Side-chain swaps in a minibinder against a YciI family protein

Target, a YciI family protein from Cellulomonadaceae: MRYLLVLTYGRIHGVPPADEWEADDVRAHAAYQEDLAAELRGRGELVETQAVAGPDGALVVTGDGANPPVLRDGALTEPALAGYWLVEVASEDRALEIAGRVSAAPGPRGEALQQPVEVRAVVGPRPQ

Starting minibinder, 79 residues: GKSEARIILESFATVAEEIQDMSEEERKEFIEEQKEYLREEYGERGKAAIDVLDMSEDLAALYQLYILYNQYQYNRRNR

This is the structural model for those sequences.
């Protein structure tokens, strides 16, 4: 079963901007992410993880099939999509457990960020 | 001057943006060039960024630090 674990941009309560963190706390965050990805790959549970560009460069495109597409600046949704983990797991409980691990990535003083993570089941088998 | 945290975040954002069309070999060479730049530009203040680039064998850390960097920029503009 595949699940999309979605991260969005937005202020996390009590978490200062990352450029205000101690360098060692940024390093610990990076090490946590590397270790989590390696664990999931070793278990065959990680399909992929990606970031997307910040919403400043986002465009919304609308087409009617007859005229040049209409473009508008900005993201389609608020808060804007930041990235995701796509996992392949045996149960929803395992997907929720992994989402908890993603959410708990360390921030200032090693404290879990409590990043909100939206968990969405992916419909059907992976297309070829 | 920039904080050491910002040096790390900007370095990873640069790598994330530049490697999109690179082979694995090209990516490794580019990362070595970035470490050289950090040594020359920042000296001791670049060491933390170099250390994180050295530990990153998976792109996961790269992408998650890119998210942190953009969250910082996004939240600053929307204050």
């Amino acid at each position: 079963m595949r699940y999309l674990l979605v991260l969005t941009y937005g202020r996390i309560h009590g978490v200062p901007p990352a450029d205000e963190w101690e360098a060692d706390d940024v390093r610990a965050h990076a090490a946590y992410q590397e270790d989590l990805a390696a664990e999931l790959r070793g278990r065959g549970e990680l399909v992929e993880t990606q970031a997307v560009a910040g919403p400043d460069g986002a465009l919304v495109v609308t087409g009617d099939g007859a005229n040049p597409p209409v473009l508008r600046d900005g993201a389609l949704t608020e808060p804007a999509l930041a990235g995701y983990w796509l996992v392949e797991v045996a149960s929803e409980d395992r997907a929720l457990e992994i989402a908890g691990r993603v959410s708990a990535a360390p921030g200032p003083r090693g404290e879990a960020l409590q990043q909100p993570v939206e968990v969405r089941a992916v419909v059907g088998p992976r297309p070829q | 001057g920039k904080s050491e945290a910002r040096i790390i975040l900007e370095s990873f954002a640069t790598v994330a943006e530049e490697i999109q069309d690179m082979s694995e070999e090209e990516r490794k060479e580019f990362i070595e060039e970035q470490k050289e730049y950090l040594r020359e530009e920042y000296g001791e203040r670049g060491k933390a960024a170099i250390d994180v680039l050295d530990m990153s064998e998976d792109l996961a850390a790269l992408y998650q630090l890119y998210i942190l960097y953009n969250q910082y920029q996004y939240n600053r503009r929307n204050r």

Binder helix 1 sat near target Asp19, and helix 3 met target Arg27. Helix 4 ran across the target's helix around Ala30, its strand around Ala51 and its loop at Tyr9. All structures and binding outcomes here were computed predictions, not measurements. Each candidate was made from, and compared with, the best design so far, called the baseline.

1. Applied to the starting design, Tyr72→Met favored predicted binding and was kept. This helix 4 residue still lay against target Pro17 and Asp19 but gave up its hydrogen bond to Asp19. New salt bridges from binder Arg6 to target Asp19 and binder Arg76 to target Glu20 may have more than compensated.

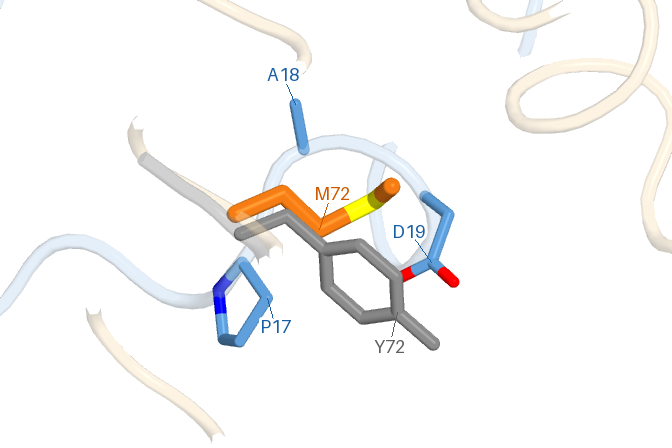
Tyr72→Met beside target Pro17, Ala18 and Asp19, with the old side chain gray, the new one orange and target residues blue. These views use one predicted model apiece and draw its polar contacts as dashes; the text follows the consensus of the predictions, so the two can differ.

2. Leu9→Ala on the binder sent predicted binding down. Leucine had reached from helix 1 to target Ala18, Asp19 and Val26, whereas alanine made no lasting contact and was probably too short to cover that patch.

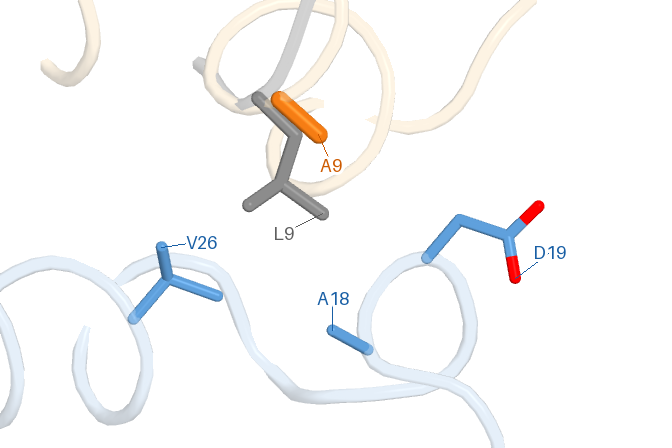
Leu9→Ala beside target Ala18, Asp19 and Val26.

3. Modelled binding after Ser3→Leu/Asn70→Asp deteriorated sharply. Binder loop residue 3 lost its hydrogen bond to the target Asp19 backbone. On helix 4, Asp70 kept the hydrogen bond to target Tyr9 and added one to the target Gly54 backbone. Either the lost serine bond or the new charge could have been responsible.

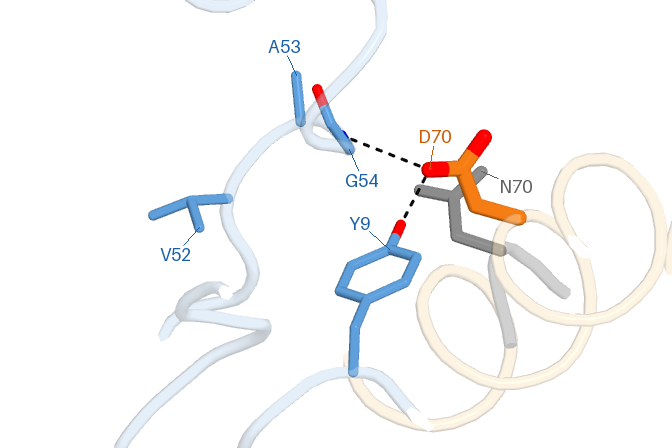
Asn70→Asp beside target Tyr9 and Gly54.

4. The next candidate, Ile8→Trp/Ala60→His, was predicted to worsen binding greatly. Trp8 on helix 1 added target Arg27 to its neighbors. His60 on helix 4 pressed against target Gln33, Glu34, Ala37, Thr49 and Trp85, a surface alanine had only grazed. Binder Asp58 lost its backbone hydrogen bond to target Glu34, suggesting crowding by one or both rings.

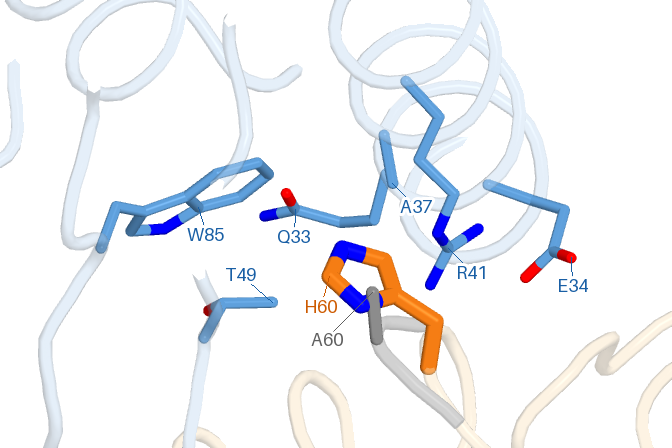
Ala60→His among target Gln33, Glu34, Ala37, Thr49 and Trp85.

5. Applied to the baseline, Ala61→Leu was binding-neutral in the prediction and was not kept. This helix 4 position traded target Gln33 and Glu34 for Ala30, while two hydrogen bonds disappeared elsewhere. The extra bulk seemed tolerated without benefit.

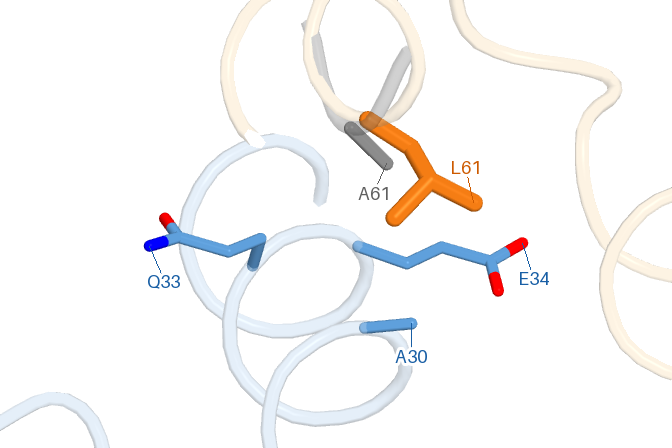
Ala61→Leu beside target Ala30, Gln33 and Glu34.

6. With Ala48→Phe/Asp51→Asn on binder helix 3, expected binding went down. Phenylalanine gained packing against target Ala23, Asp24 and Arg27, but neutral Asn51 could not keep the salt bridge to Arg27. That loss was a plausible cause, though the swaps were not tested separately.

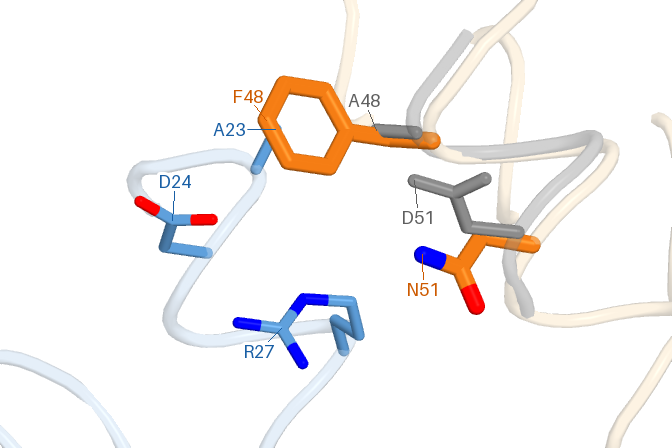
Ala48→Phe/Asp51→Asn beside target Ala23, Asp24 and Arg27.

7. Computed binding after Ala5→Leu deteriorated sharply. Alanine on helix 1 had rested on target Asp19, and leucine also reached Glu20, Trp21 and Val26. Binder Ser3 lost its hydrogen bond and binder Ile8 left target Val26, as though the larger residue had wedged the helix away.

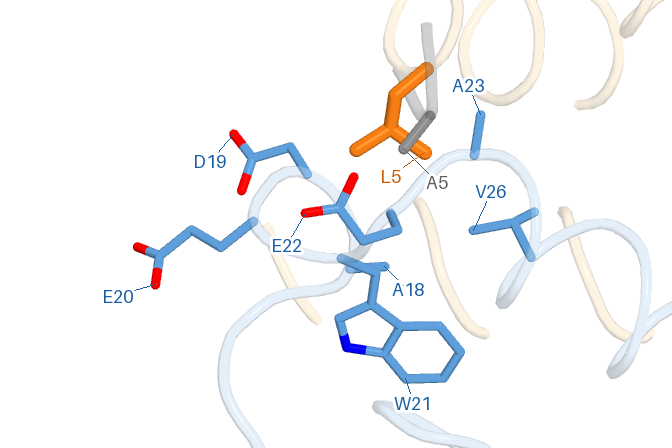
Ala5→Leu beside target Asp19, Glu20, Trp21 and Val26.

8. Next came Leu9→Pro/Asn78→Leu, which greatly worsened predicted binding. The complex could not be modelled reliably, leaving the new contacts unknown. Proline may have disrupted helix 1 where leucine had met the target, while loop residue Asn78 had only brushed target Arg11, but neither swap was isolated.

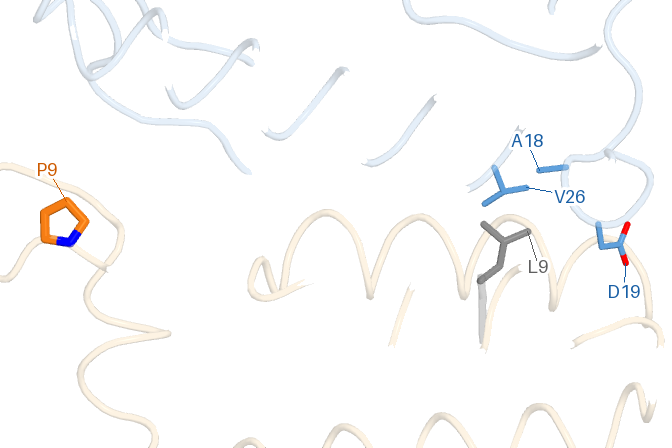
Leu9→Pro laid onto the earlier design's pose, beside target Ala18, Asp19 and Val26.

9. Applied to the baseline, Asn75→Glu favored modelled binding and was carried forward. This helix 4 residue exchanged packing and a backbone hydrogen bond with target Arg11 for packing on target Pro17. A negative charge might suit the nearby arginine, but no salt bridge appeared, and the contacts left the gain unexplained.

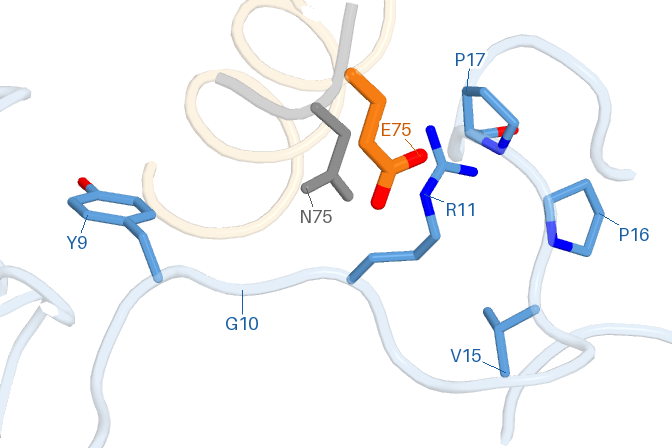
Asn75→Glu beside target Arg11 and Pro17.

10. Phe12→Met/Tyr63→Met on the binder sent predicted binding up, and both were kept. Position 12 on helix 1 had no persistent target contact before or after. Met63 on helix 4 stayed on target Gln50 and Ala51 but left Thr49. Flexible methionine at either site may have let the helices settle, since binder Val52 gained contact with target Ala30.

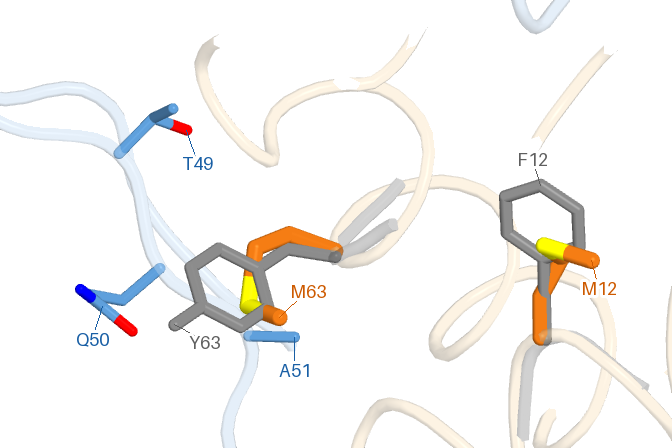
Phe12→Met/Tyr63→Met with target Thr49, Gln50 and Ala51.

11. Expected binding after Met55→Trp deteriorated. On helix 3, tryptophan kept target Ala30 and Ala31 and added Arg27. However, binder Leu59 and Ala60 lost backbone hydrogen bonds to target Glu34, so the large ring may have displaced the neighboring segment.

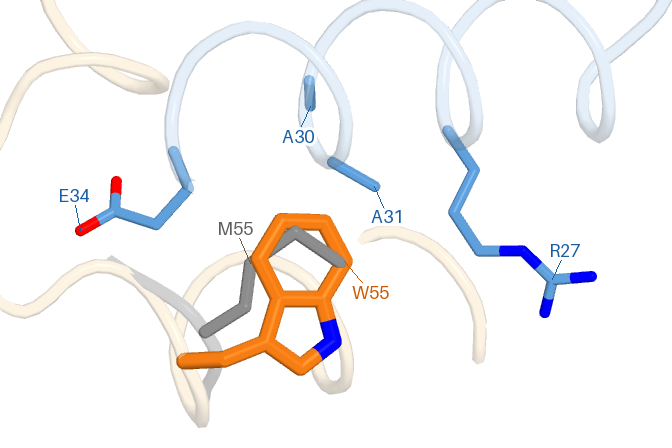
Met55→Trp beside target Arg27, Ala30, Ala31 and Glu34.

12. Then came Glu57→Gly, which was predicted to worsen binding greatly. This loop residue kept its backbone hydrogen bond to target Glu34, but binder Ala60 came off target Gln33 and Glu34. Glycine's flexibility plausibly loosened the turn into helix 4.

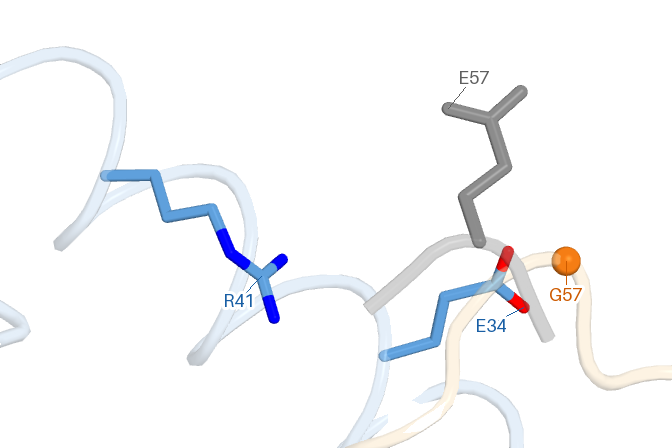
Glu57→Gly beside target Glu34 and Arg41.

13. Applied to the baseline, Glu57→Gln/Gln71→Asn favored computed binding, and both were carried forward. Gln57 kept the backbone bond to target Glu34 while removing a negative charge near it. The shorter Asn71 on helix 4 still hydrogen-bonded to the target Gly10 backbone and now lay against target Tyr9. Reduced repulsion, better fit or both could have helped.

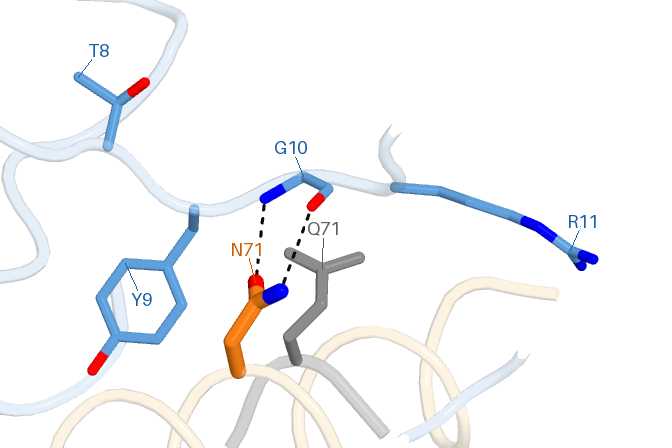
Gln71→Asn beside target Tyr9 and Gly10.

14. With Tyr74→Phe on binder helix 4, predicted binding fell. The ring stayed on target Tyr9 and Gly10 but left Pro55, and packing shifted elsewhere. The hydroxyl may have helped seat the helix, although it had no evident hydrogen bond to the target in the baseline.

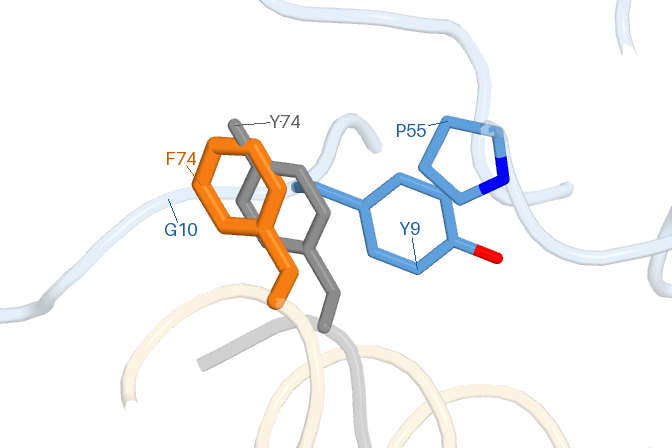
Tyr74→Phe beside target Tyr9, Gly10 and Pro55.

15. Modelled binding after Ala61→Val/Glu75→Arg remained comparable, so the baseline stayed. On helix 4, Val61 added target Ala30, and Arg75 hydrogen-bonded to the backbone of target Val15 and Pro16. Possibly offsetting this, Arg75 approached positively charged target Arg11, and binder Gln57 and Asp58 lost their backbone bonds to target Glu34.

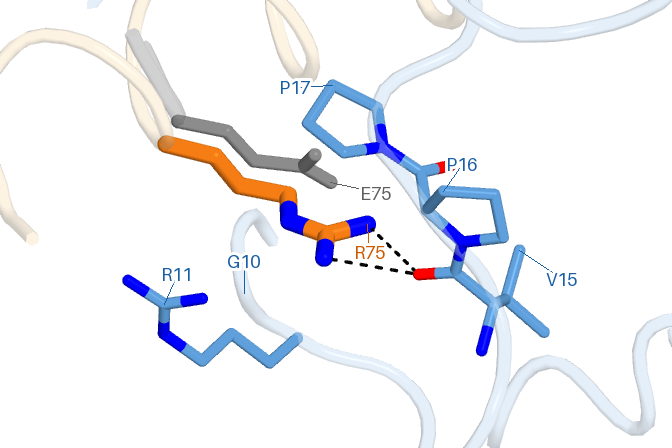
Glu75→Arg beside target Arg11, Val15, Pro16 and Pro17.

16. The candidate Ile7→Thr/Tyr74→Phe greatly worsened expected binding. Position 7 made no sustained target contact either way, and this time Phe74 kept target Tyr9, Gly10 and Pro55. The drop exceeded that of Tyr74→Phe alone, hinting that threonine, a poorer helix former, unsettled helix 1.

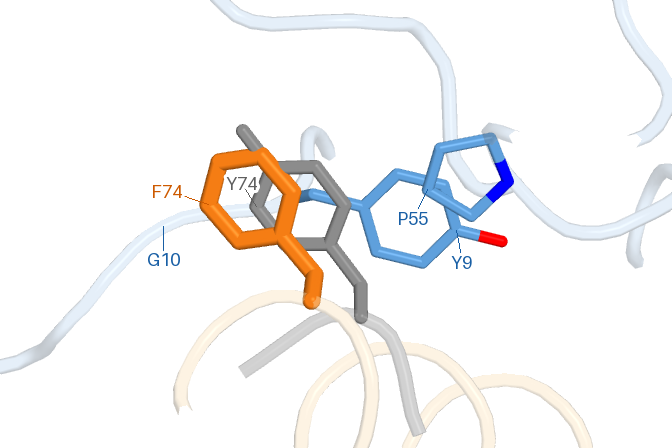
Tyr74→Phe, from the paired swap, beside target Tyr9, Gly10 and Pro55.

17. Applied to the baseline, Tyr74→Arg disfavored predicted binding. Arginine kept target Tyr9 and Pro55 and formed a salt bridge with target Glu78, but left Gly10. As with phenylalanine, binder Met55 came off target Arg27 and binder Ala60 off target Thr49, suggesting that tyrosine helped hold the wider pose.

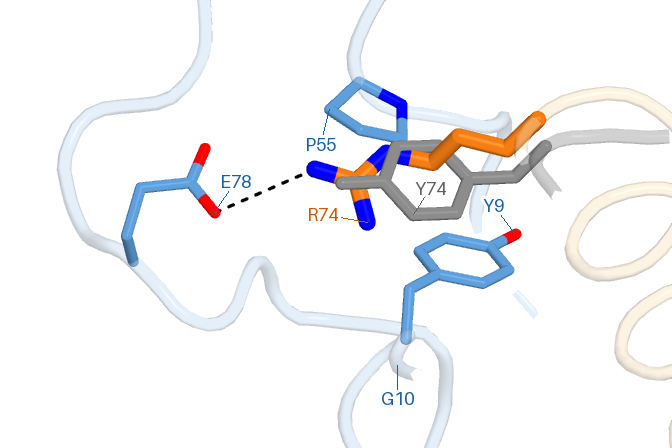
Tyr74→Arg beside target Tyr9, Gly10, Pro55 and Glu78.

18. Ala5→Glu on binder helix 1 sent computed binding far down. Glutamate stayed against acidic target Asp19 and spread to Trp21 and Ala23, while binder Ser3 again lost its hydrogen bond. Since leucine had also fared badly, size was the likely shared problem, perhaps compounded here by repulsion.

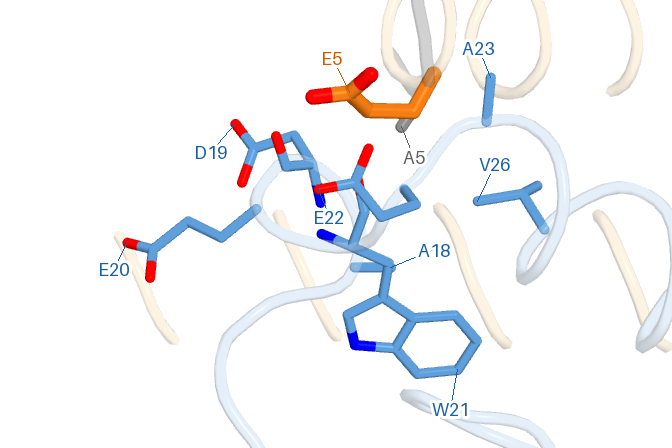
Ala5→Glu beside target Asp19, Trp21 and Ala23.

19. Predicted binding after Asn70→Leu remained comparable, and the swap was not kept. Both side chains rested on target Tyr9 from helix 4, so this contact apparently did not need a polar group.

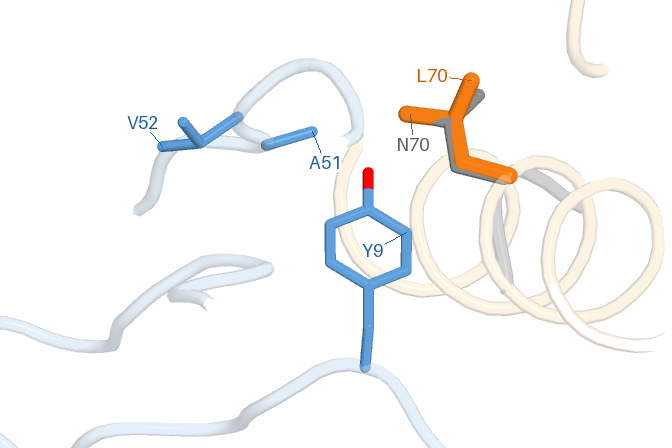
Asn70→Leu beside target Tyr9, Ala51 and Val52.

The best design overall was candidate 13, carrying Phe12→Met/Glu57→Gln/Tyr63→Met/Gln71→Asn/Tyr72→Met/Asn75→Glu. Its predicted binding was far better than the start's, and its interface was modelled with confidence.

Final sequence: GKSEARIILESMATVAEEIQDMSEEERKEFIEEQKEYLREEYGERGKAAIDVLDMSQDLAALMQLYILYNNMQYERRNR

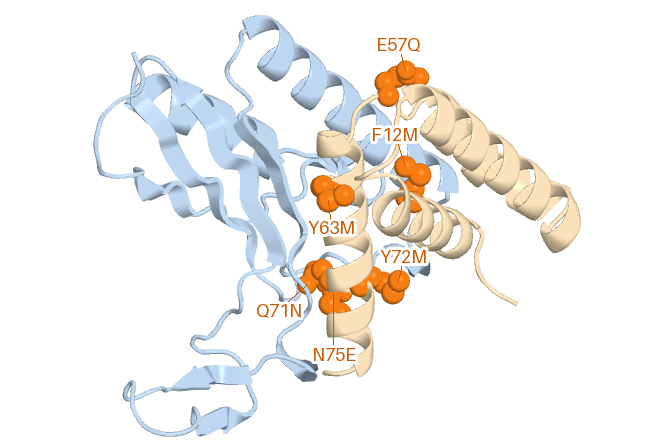
The final complex, with the target pale blue, the binder pale orange and side chains changed from the start as orange spheres.

For this target, the predictions favored a close fit around its Asp19: a small residue at binder position 5, leucine at 9 and methionine at 72, with binder Ser3 hydrogen-bonding and Arg6 and Arg76 supplying positive charge. By the target's Tyr9 loop, they favored tyrosine at binder position 74 and glutamate over asparagine at 75. Binder Met12 with Met63, and Gln57 with Asn71, were supported only as pairs, while positions 61 and 70 tolerated leucine.

The favored design also paired binder Asp51, Asp58 and Arg77 with target Arg27, Arg41 and Asp56, respectively. Binder Gln64 hydrogen-bonded to target Thr49 and Trp85, and binder Leu65, Ile67 and Leu68 supplied hydrophobic packing, though these four were never varied.

The predictions argued against extra bulk at binder positions 5 and 55, alanine at 9, glycine at 57, and phenylalanine or arginine at 74. Added contacts often failed to help when existing hydrogen bonds or salt bridges were lost alongside them.